The starting design is a nanobody, a small single-domain antibody, modelled against glyoxal reductase from Bacteroides fragilis; the target chain shown may be only one domain of the enzyme. Every structure here is computed, and so is every verdict on binding: the verdicts reflect how good an interface looks to a model, and no experiment backs them. Residues in both chains are numbered sequentially along the sequences shown, not by an antibody scheme.

Target sequence: MPQLGVGTSTLKETAAECVKHAIGLGYRLVDAAQGYDNEAEVWYGIKESGIGRSEVFIISKVSPDAVRSGKVRESLDRTIEASGGTYVDLMLIHWPVARKVKGRWRIMEKYVDVGKIRAIGVSNFNPHHVDELLAYARIKPVVNQIKIHPYMEHQEVVGNTFAKGIQVQ

Starting binder sequence: QVQLAETGGGLVQPGGARTLSCAASESDFDFIRMGWYRQAPGKPRELVAEIFYNGNSFYGDSLKGRFTISRDNAANTVNLQMNNLAPEDTALYYCNALVLYGSYLLRYWGQGTQVTVSS

Predicted structure:
Amino acid sequence: MPQLGVGTSTLKETAAECVKHAIGLGYRLVDAAQGYDNEAEVWYGIKESGIGRSEVFIISKVSPDAVRSGKVRESLDRTIEASGGTYVDLMLIHWPVARKVKGRWRIMEKYVDVGKIRAIGVSNFNPHHVDELLAYARIKPVVNQIKIHPYMEHQEVVGNTFAKGIQVQ
Amino acid sequence: QVQLAETGGGLVQPGGARTLSCAASESDFDFIRMGWYRQAPGKPRELVAEIFYNGNSFYGDSLKGRFTISRDNAANTVNLQMNNLAPEDTALYYCNALVLYGSYLLRYWGQGTQVTVSS
């Protein structure tokens, strides 16, 4: 689900309009997933905003269906093509899928090697899933993302909320 | 609170070399990405290089081969080795660091260090 609330606000705006508006408000993180049927609209919204590609951090996720079926290359290629054809910043395996992660991780590692994905990680992995991955990974995951943020009103957090000890000066 | 401190700027002769360094204060979180941007007078800020926690690095289009970025995760430092410097490399160089904290992207900037290439 896009972090810009596309699923909850579609009564008034498309995903592209939501993304464009959020970038206009200062958001610089776009968190999408391949299980959402709006990836192309998300990328179009970024393009229409006029922001430089390097100013935006784009996350996408390989769906459990793609992991189970072994269609990971096709899934990655679709997302990269949808993103303007060059790269995404962070690609995650969305959910652990028993006994299928290793082969898919190796494919993602190759995409990092060729510069089509800048970083790879996982989402919703339990510690034992992470331990299993770390036993064979050539490129270690940069993150295990839990509770993907559905709210993207602010990309930078300054002050005394849950981000105490982390402030932008 | 994270602060970024750049060092290594200064005057350098054409063809010379410089290493810029950026150290982050202690943080509860690892930085997913650290990097360098630069801004010459009258020009927009541009990416020089970035490096992810896992060591993967990326460079601005015209800079690959002359500049090398590296990081030390234990020390939370990032270095930029610049070789064969030319007058067009004169700029204010900024350290940048990113944290994914829960659902938020936290971006930190240093104050910048000047590199001036002149005879």

In its modelled pose, the binder lays all three of its variable loops (CDRs) across a mostly greasy patch of the target with a few charges at its edge. From CDR1, Ile32 rests on the target's Val142. From CDR2, Phe52 covers the target's Phe57, Arg118 and Ala119, Phe58 lies against Arg118, and Asn54 touches Val142. Glu50, also in CDR2, forms a salt bridge with the target's Arg118, although the like charge of the target's Asp89 is close by. From CDR3, Leu98 meets the target's Phe57, Leu100 meets Ile59, and Leu105 sits against Leu29 and Phe57.

## Leu105Thr and Tyr108His

What happens if CDR3 of the starting design takes two replacements, Leu105Thr and Tyr108His?

The variant is far less likely to bind, by the model, and the starting design remains the best design so far. Leu105 had been resting on the target's Leu29 and Phe57, while Tyr108 had no steady partner. With both replaced, the model finds no placement it trusts. Threonine is smaller and more polar than leucine, so it probably fills this greasy spot less well, though the pair cannot be separated.

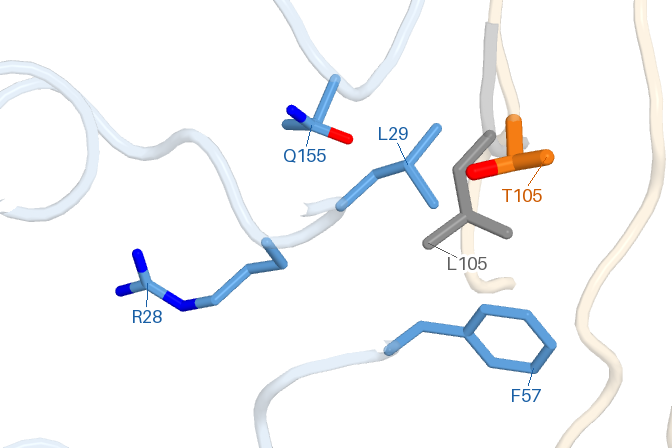
Leu105Thr laid onto the earlier design's pose, with the old side chain in gray, the new one in orange, and the target's Arg28, Leu29, Phe57 and Gln155 in blue. Throughout, dashed lines are the polar contacts of just the one model drawn; the text follows the consensus of the predictions, so the two can differ.

## Phe52Met and Leu105Phe

Can the same leucine become aromatic while a CDR2 aromatic becomes a flexible chain, through Leu105Phe and Phe52Met?

Affinity is expected to fall sharply, and the best design so far is unchanged. Phe52 had covered the target's Phe57, Arg118 and Ala119, and Leu105 had touched Leu29 and Phe57. The variant has no reliable pose in which to look for either set of contacts. One plausible reading is that methionine gives up a flat ring while phenylalanine is too bulky for leucine's place, but the two effects are entangled.

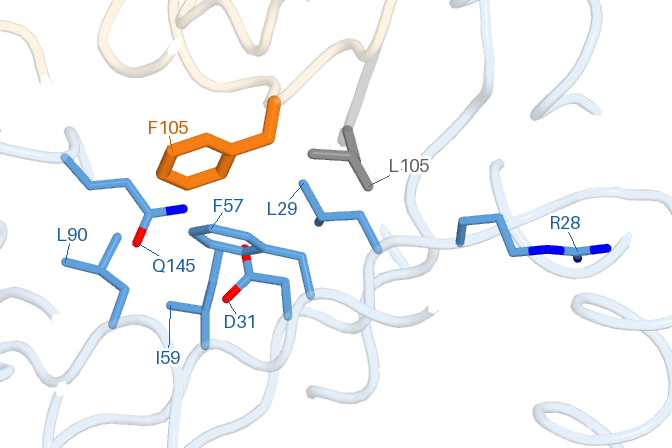
Leu105Phe beside the target's Leu29, Phe57, Ile59 and Leu90, with Arg28, Asp31 and Gln145 also drawn.

## Phe58Val and Tyr104Leu

What if CDR2 gives up an aromatic side chain through Phe58Val, and CDR3 gives up another through Tyr104Leu?

By the model, this variant is much less likely to bind, so it is not carried forward. Phe58 had lain against the target's Arg118; Tyr104 had held nothing steadily. The prediction offers no dependable arrangement for the new pair. Valine is smaller than phenylalanine and has no ring, which may leave Arg118 poorly covered.

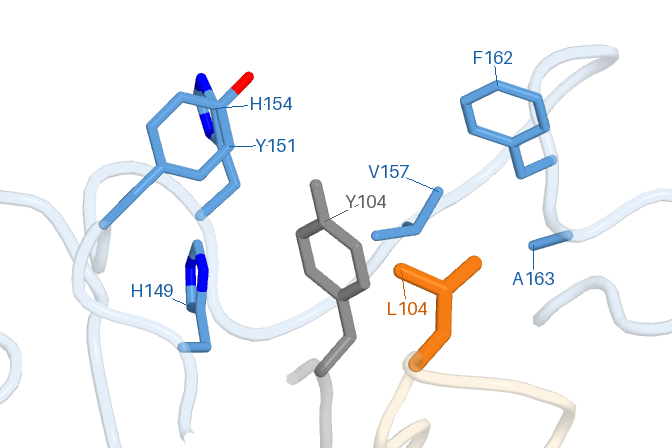
Tyr104Leu laid onto the earlier design's pose, near the target's His149, Tyr151, His154, Val157, Phe162 and Ala163.

## Glu50Thr and Asn56Asp

How does the design respond when a negative charge leaves one CDR2 position and appears at another, through Glu50Thr and Asn56Asp?

A large drop in affinity is expected, and the best design so far stays in place. Glu50 had formed the salt bridge with the target's Arg118, while Asn56 had only grazed Val112 and Arg118. The model no longer commits to a pose. Threonine carries no charge and cannot replace that salt bridge, which may matter more than relief from the nearby Asp89.

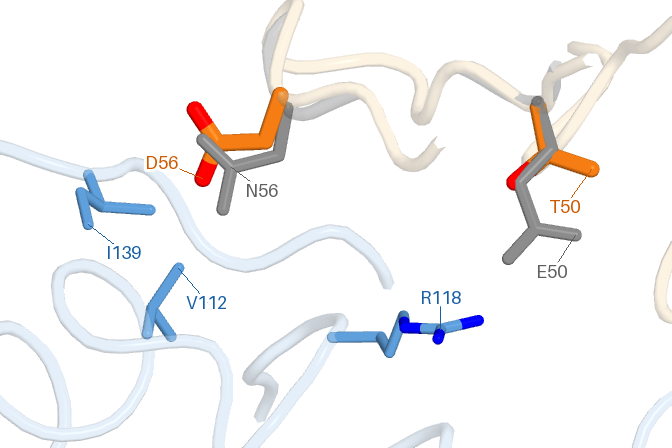
Asn56Asp and Glu50Thr laid onto the earlier design's pose, with the target's Val112, Arg118 and Ile139.

## Phe29Asn and Leu105Ile

Does a close relative of leucine serve in CDR3, if Leu105Ile is paired with the CDR1 replacement Phe29Asn?

The variant is far less likely to bind, by the model, and is set aside. Leu105 had its contacts with the target's Leu29 and Phe57, whereas Phe29 had no steady contact to lose. No credible pose emerges. Isoleucine is as greasy as leucine but differently branched, so shape could be at issue; equally, the polar asparagine at 29 could be responsible.

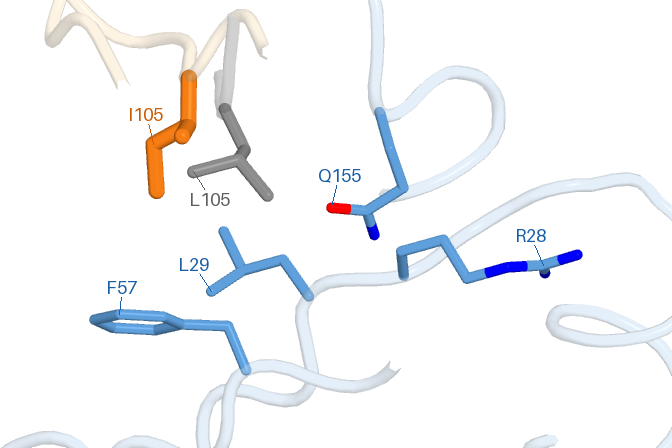
Leu105Ile laid onto the earlier design's pose, with the target's Arg28, Leu29, Phe57 and Gln155.

## Phe58Tyr and Leu106Pro

Suppose CDR2 keeps its ring but adds a hydroxyl, Phe58Tyr, while CDR3 receives a proline, Leu106Pro. Does the design gain?

It does not: affinity is expected to be reduced, and the best design so far stands. Phe58 had rested on the target's Arg118, and Leu106 had made only a glancing contact with Gln155. The variant's pose is too uncertain to read. Proline stiffens a backbone and may disturb the loop, but nothing here separates its effect from that of Tyr58.

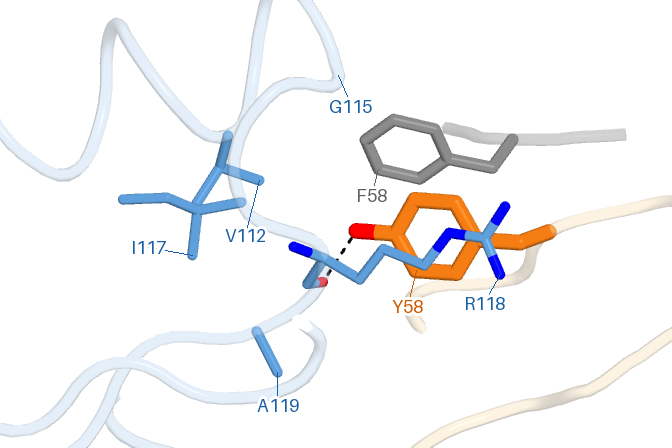
Phe58Tyr near the target's Val112, Gly115, Ile117, Arg118 and Ala119.

## Leu100Lys and Tyr108Arg

Can CDR3 accept two positive charges, Leu100Lys and Tyr108Arg?

By the model, binding becomes much less likely, and neither replacement is kept. Leu100 had been pressed against the target's Ile59, while Tyr108 had no lasting contact. After the change, no pose earns confidence. A charged lysine probably sits badly against a greasy isoleucine, although Arg108 may contribute to the loss.

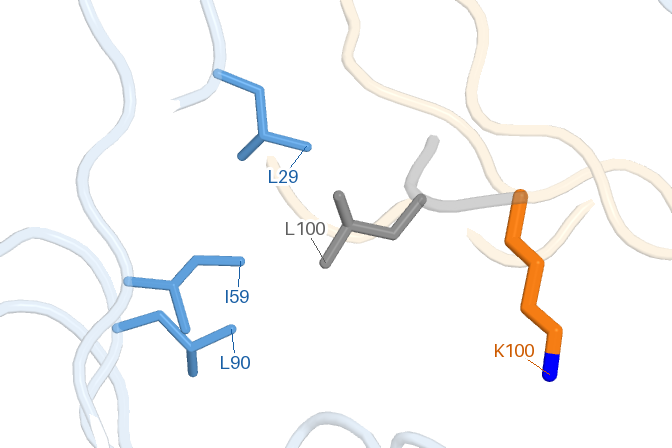
Leu100Lys laid onto the earlier design's pose, beside the target's Leu29, Ile59 and Leu90.

## Tyr101Ala and Tyr104Leu

Two CDR3 tyrosines are replaced in Tyr101Ala and Tyr104Leu. Are they dispensable?

Apparently not as a pair: affinity is expected to drop greatly, and the best design so far is retained. Neither tyrosine had held a steady contact with the target, and the variant yields no convincing pose. The contacts therefore do not explain the size of the loss.

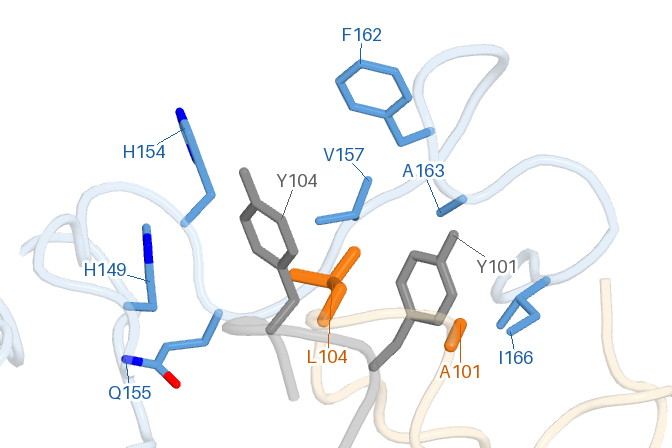
Tyr104Leu and Tyr101Ala laid onto the earlier design's pose, near the target's His149, His154, Gln155, Val157, Phe162, Ala163 and Ile166.

## Ile32Tyr and Arg107Lys

What follows from a larger, aromatic CDR1 residue, Ile32Tyr, together with the charge-preserving CDR3 replacement Arg107Lys?

This variant is far less likely to bind, by the model, and goes no further. Ile32 had packed against the target's Val142, and Arg107 had brushed Glu55. Neither new side chain can be placed with confidence. Tyrosine is larger and more polar than isoleucine, so it may fit less comfortably beside a valine.

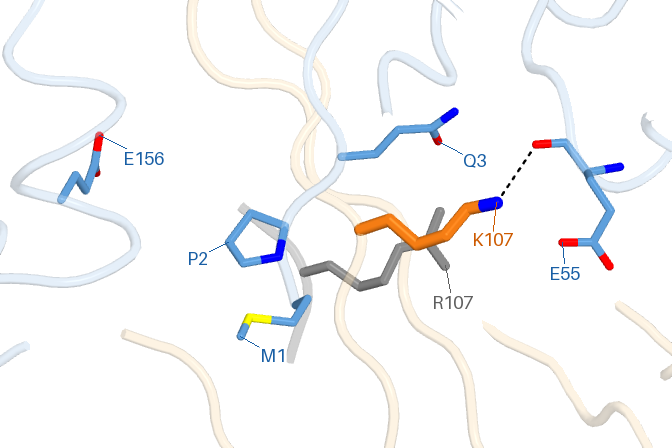
Arg107Lys near the target's Met1, Pro2, Gln3, Glu55 and Glu156.

## Tyr53Asn and Arg107Thr

Now CDR2 exchanges a large ring for a small amide, Tyr53Asn, and CDR3 loses a positive charge, Arg107Thr. Where does that leave the design?

It is far more likely to bind, by the model, and becomes the best design so far. Tyr53 had no steady contact, but the Asn53 side chain hydrogen-bonds to the backbone of the target's Val142 and packs on that residue. Position 107 trades a faint touch on Glu55 for faint touches on Met1, Pro2 and Gln3. The pose shifts, and the binder's Ile32 now also reaches Val143. A small polar side chain seems to suit position 53, though the two replacements arrive together.

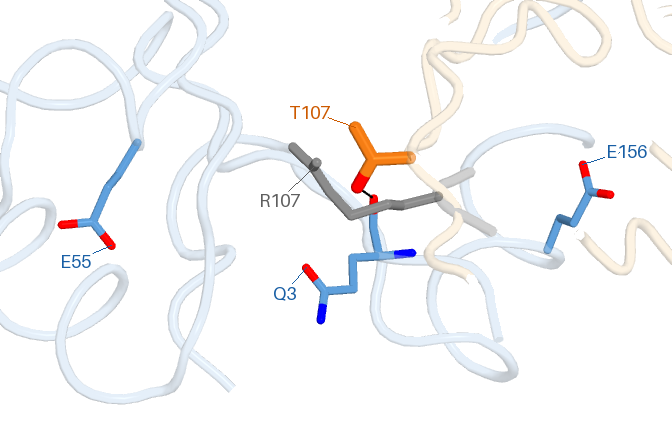
Arg107Thr near the target's Gln3, Glu55 and Glu156.

## Phe58Asp and Ser103Asp

With the target's Arg118 so near, would a negative charge in CDR2 help? The variant carries Phe58Asp and, in CDR3, Ser103Asp.

Affinity is expected to be reduced, so both are dropped. Asp58 still touches Arg118 and adds a salt bridge with it. Residue 103 moves from the target's Lys147 to Ile148 as the pose shifts, and the binder's Trp109 gains contact with Gln3. Extra contacts thus accompany a poorer prediction. The loss of the ring at 58 may outweigh the new charge pairing, but Asp103 could share the blame.

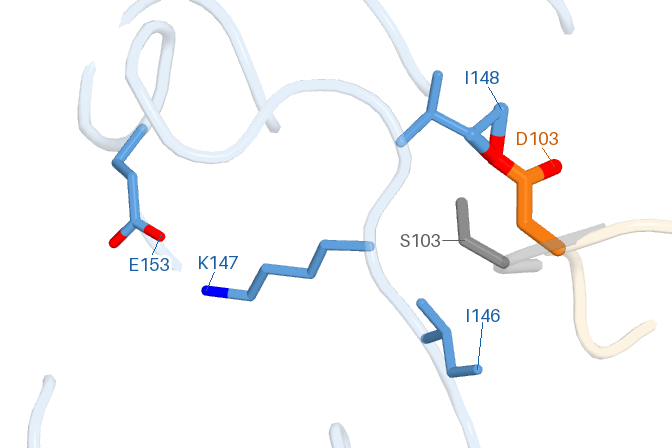
Ser103Asp near the target's Ile146, Lys147, Ile148 and Glu153.

## Phe58Tyr and Tyr104Ser

What if position 58 keeps a ring and gains a hydroxyl, Phe58Tyr, this time beside Tyr104Ser in CDR3?

The variant is more likely to bind, by the model, and both replacements are carried forward. Tyr58 keeps its packing on the target's Arg118 and adds a side-chain hydrogen bond to that residue's backbone. Residue 104 has no steady contact before or after, and the pose shifts. Tyrosine plausibly helps by combining a ring with a polar group, yet Ser104 cannot be ruled out as a contributor.

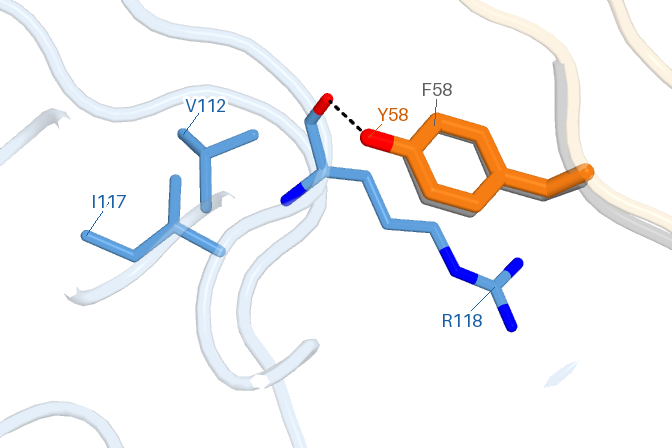
Phe58Tyr beside the target's Val112, Ile117 and Arg118.

## Ile32Leu and Arg33Lys

How much do two conservative CDR1 replacements, Ile32Leu and Arg33Lys, matter?

Enough to make binding less likely, by the model; the best design so far is unchanged. Residue 32 still packs on the target's Val142 and Val143, and residue 33 still packs on Phe57. The listed contacts are the same before and after, so they do not account for the decline.

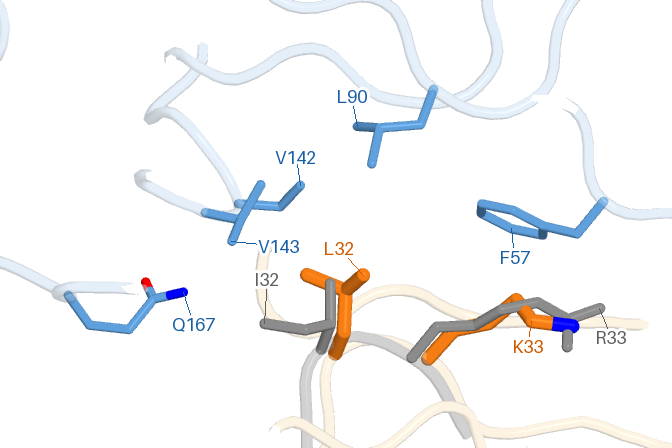
Ile32Leu and Arg33Lys near the target's Phe57, Leu90, Val142, Val143 and Gln167.

## Asn54Gly and Tyr58Val

Can CDR2 manage with less side chain, through Asn54Gly and Tyr58Val?

A large loss of affinity is expected, and the variant is rejected. The Asn54 side chain had hydrogen-bonded to the backbone of the target's Lys140 and packed on Val142; Gly54 has no steady contact. Val58 still packs on Arg118 but loses Tyr58's hydrogen bond to its backbone. The pose shifts too. Neither glycine nor valine has a polar side chain to restore those bonds, a likely reason for the fall.

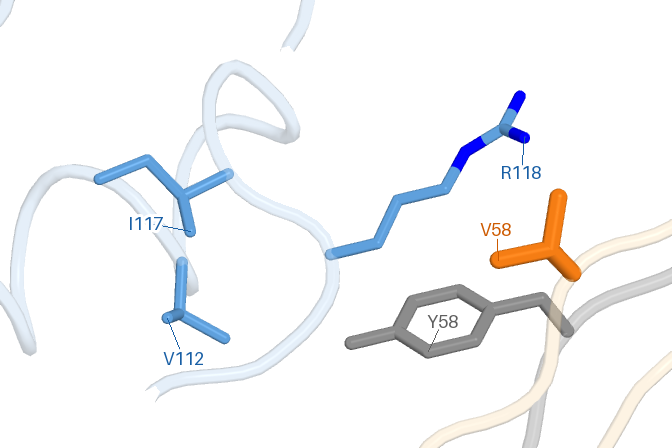
Tyr58Val beside the target's Val112, Ile117 and Arg118.

## Val99Tyr and Leu106Tyr

What do two new CDR3 tyrosines, Val99Tyr and Leu106Tyr, bring?

Affinity is expected to be enhanced, and this variant becomes the best design so far. Leu106 had packed on the target's Leu4; the Tyr106 side chain instead hydrogen-bonds to the backbone of Phe162 and packs on that residue. Position 99 has no steady contact either way. As the pose shifts, the binder's Arg33 forms a salt bridge with Asp89, Arg45 forms one with Glu55, and the Tyr37 side chain bonds to the backbone of Ser54. In exchange, Arg33 leaves Phe57, Leu98 leaves Leu29, and Thr107 loses a backbone bond with Gln3. The added polar and charged pairings may outweigh those losses.

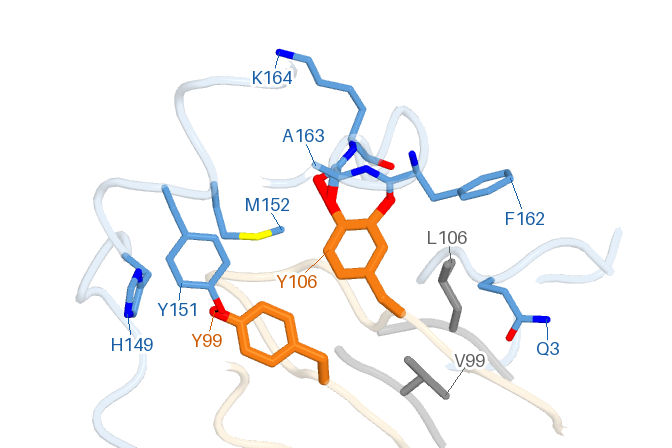
Leu106Tyr and Val99Tyr near the target's Gln3, His149, Tyr151, Met152, Phe162, Ala163 and Lys164.

## Phe29Val and Ser57Ala

Finally, what of two smaller side chains, Phe29Val in CDR1 and Ser57Ala in CDR2?

Binding is more likely, by the model, and the variant takes over as the best design so far. Phe29 had no steady contact, while Val29 packs on the target's Tyr151; residue 57 has none before or after. Elsewhere, the binder's Tyr37 gains a hydrogen bond with the Ser54 side chain and packs on Glu55, and Leu105 reaches Arg28. Leu100 gives up Val143, and Thr107 gives up Gln3. A compact greasy residue may suit position 29, but Ala57's share is unknown.

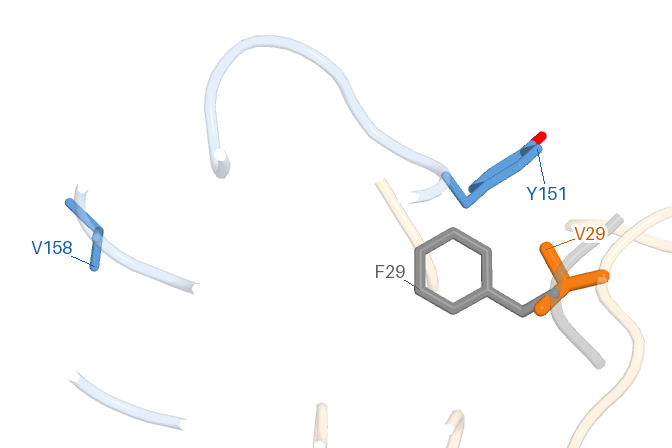
Phe29Val beside the target's Tyr151 and Val158.

## The design that results

This last variant is the best overall, and by the model it is far more likely to bind than the starting design. It carries Phe29Val, Tyr53Asn, Ser57Ala, Phe58Tyr, Val99Tyr, Tyr104Ser, Leu106Tyr and Arg107Thr.

Final binder sequence: QVQLAETGGGLVQPGGARTLSCAASESDVDFIRMGWYRQAPGKPRELVAEIFNNGNAYYGDSLKGRFTISRDNAANTVNLQMNNLAPEDTALYYCNALYLYGSSLYTYWGQGTQVTVSS

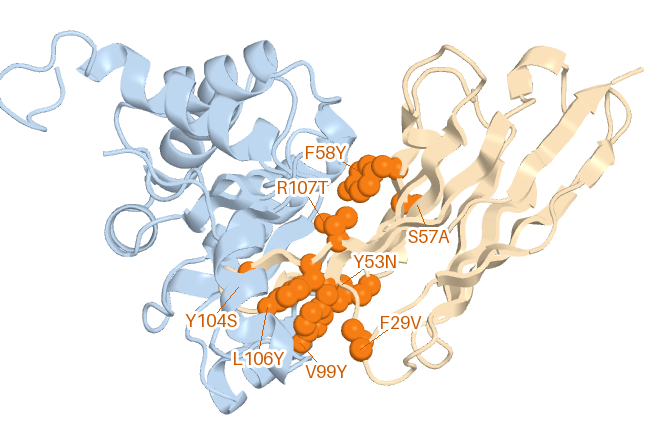
The whole final complex, with the target in pale blue, the binder in pale orange, and the side chains that differ from the start as orange spheres.

## What this target wants from a binder

The predictions favor a greasy core with polar and charged contacts around it. In CDR3, leucines at 98, 100 and 105 serve the area around the target's Leu29 and Phe57. Threonine, phenylalanine and isoleucine at 105 all accompany large predicted losses, as does lysine at 100, though always with a second replacement. Phe52 covers Phe57, Arg118 and Ala119, and Ile32 suits Val142.

In CDR2, the predictions favor small amides at 53 and 54, whose side chains bond to the backbones of the target's Val142 and Lys140. At 58, they favor an aromatic residue over Arg118. Tyrosine looks best there, despite one poor showing beside Pro106, while valine and aspartate do worse in every pairing tried. Glu50 is worth keeping for its salt bridge with Arg118, as are Arg33 and Arg45 for theirs with Asp89 and Glu55.

At the edges, valine at 29 and tyrosine at 106 look favorable, with their partners' shares unresolved. What the predictions advise against is charge in the greasy core, loss of the ring at 58, and loss of the side chain at 54. They also caution that a new contact is no guarantee: Asp58 gains a salt bridge in a variant that still ranks lower, and Ile32Leu with Arg33Lys ranks lower with its contacts intact.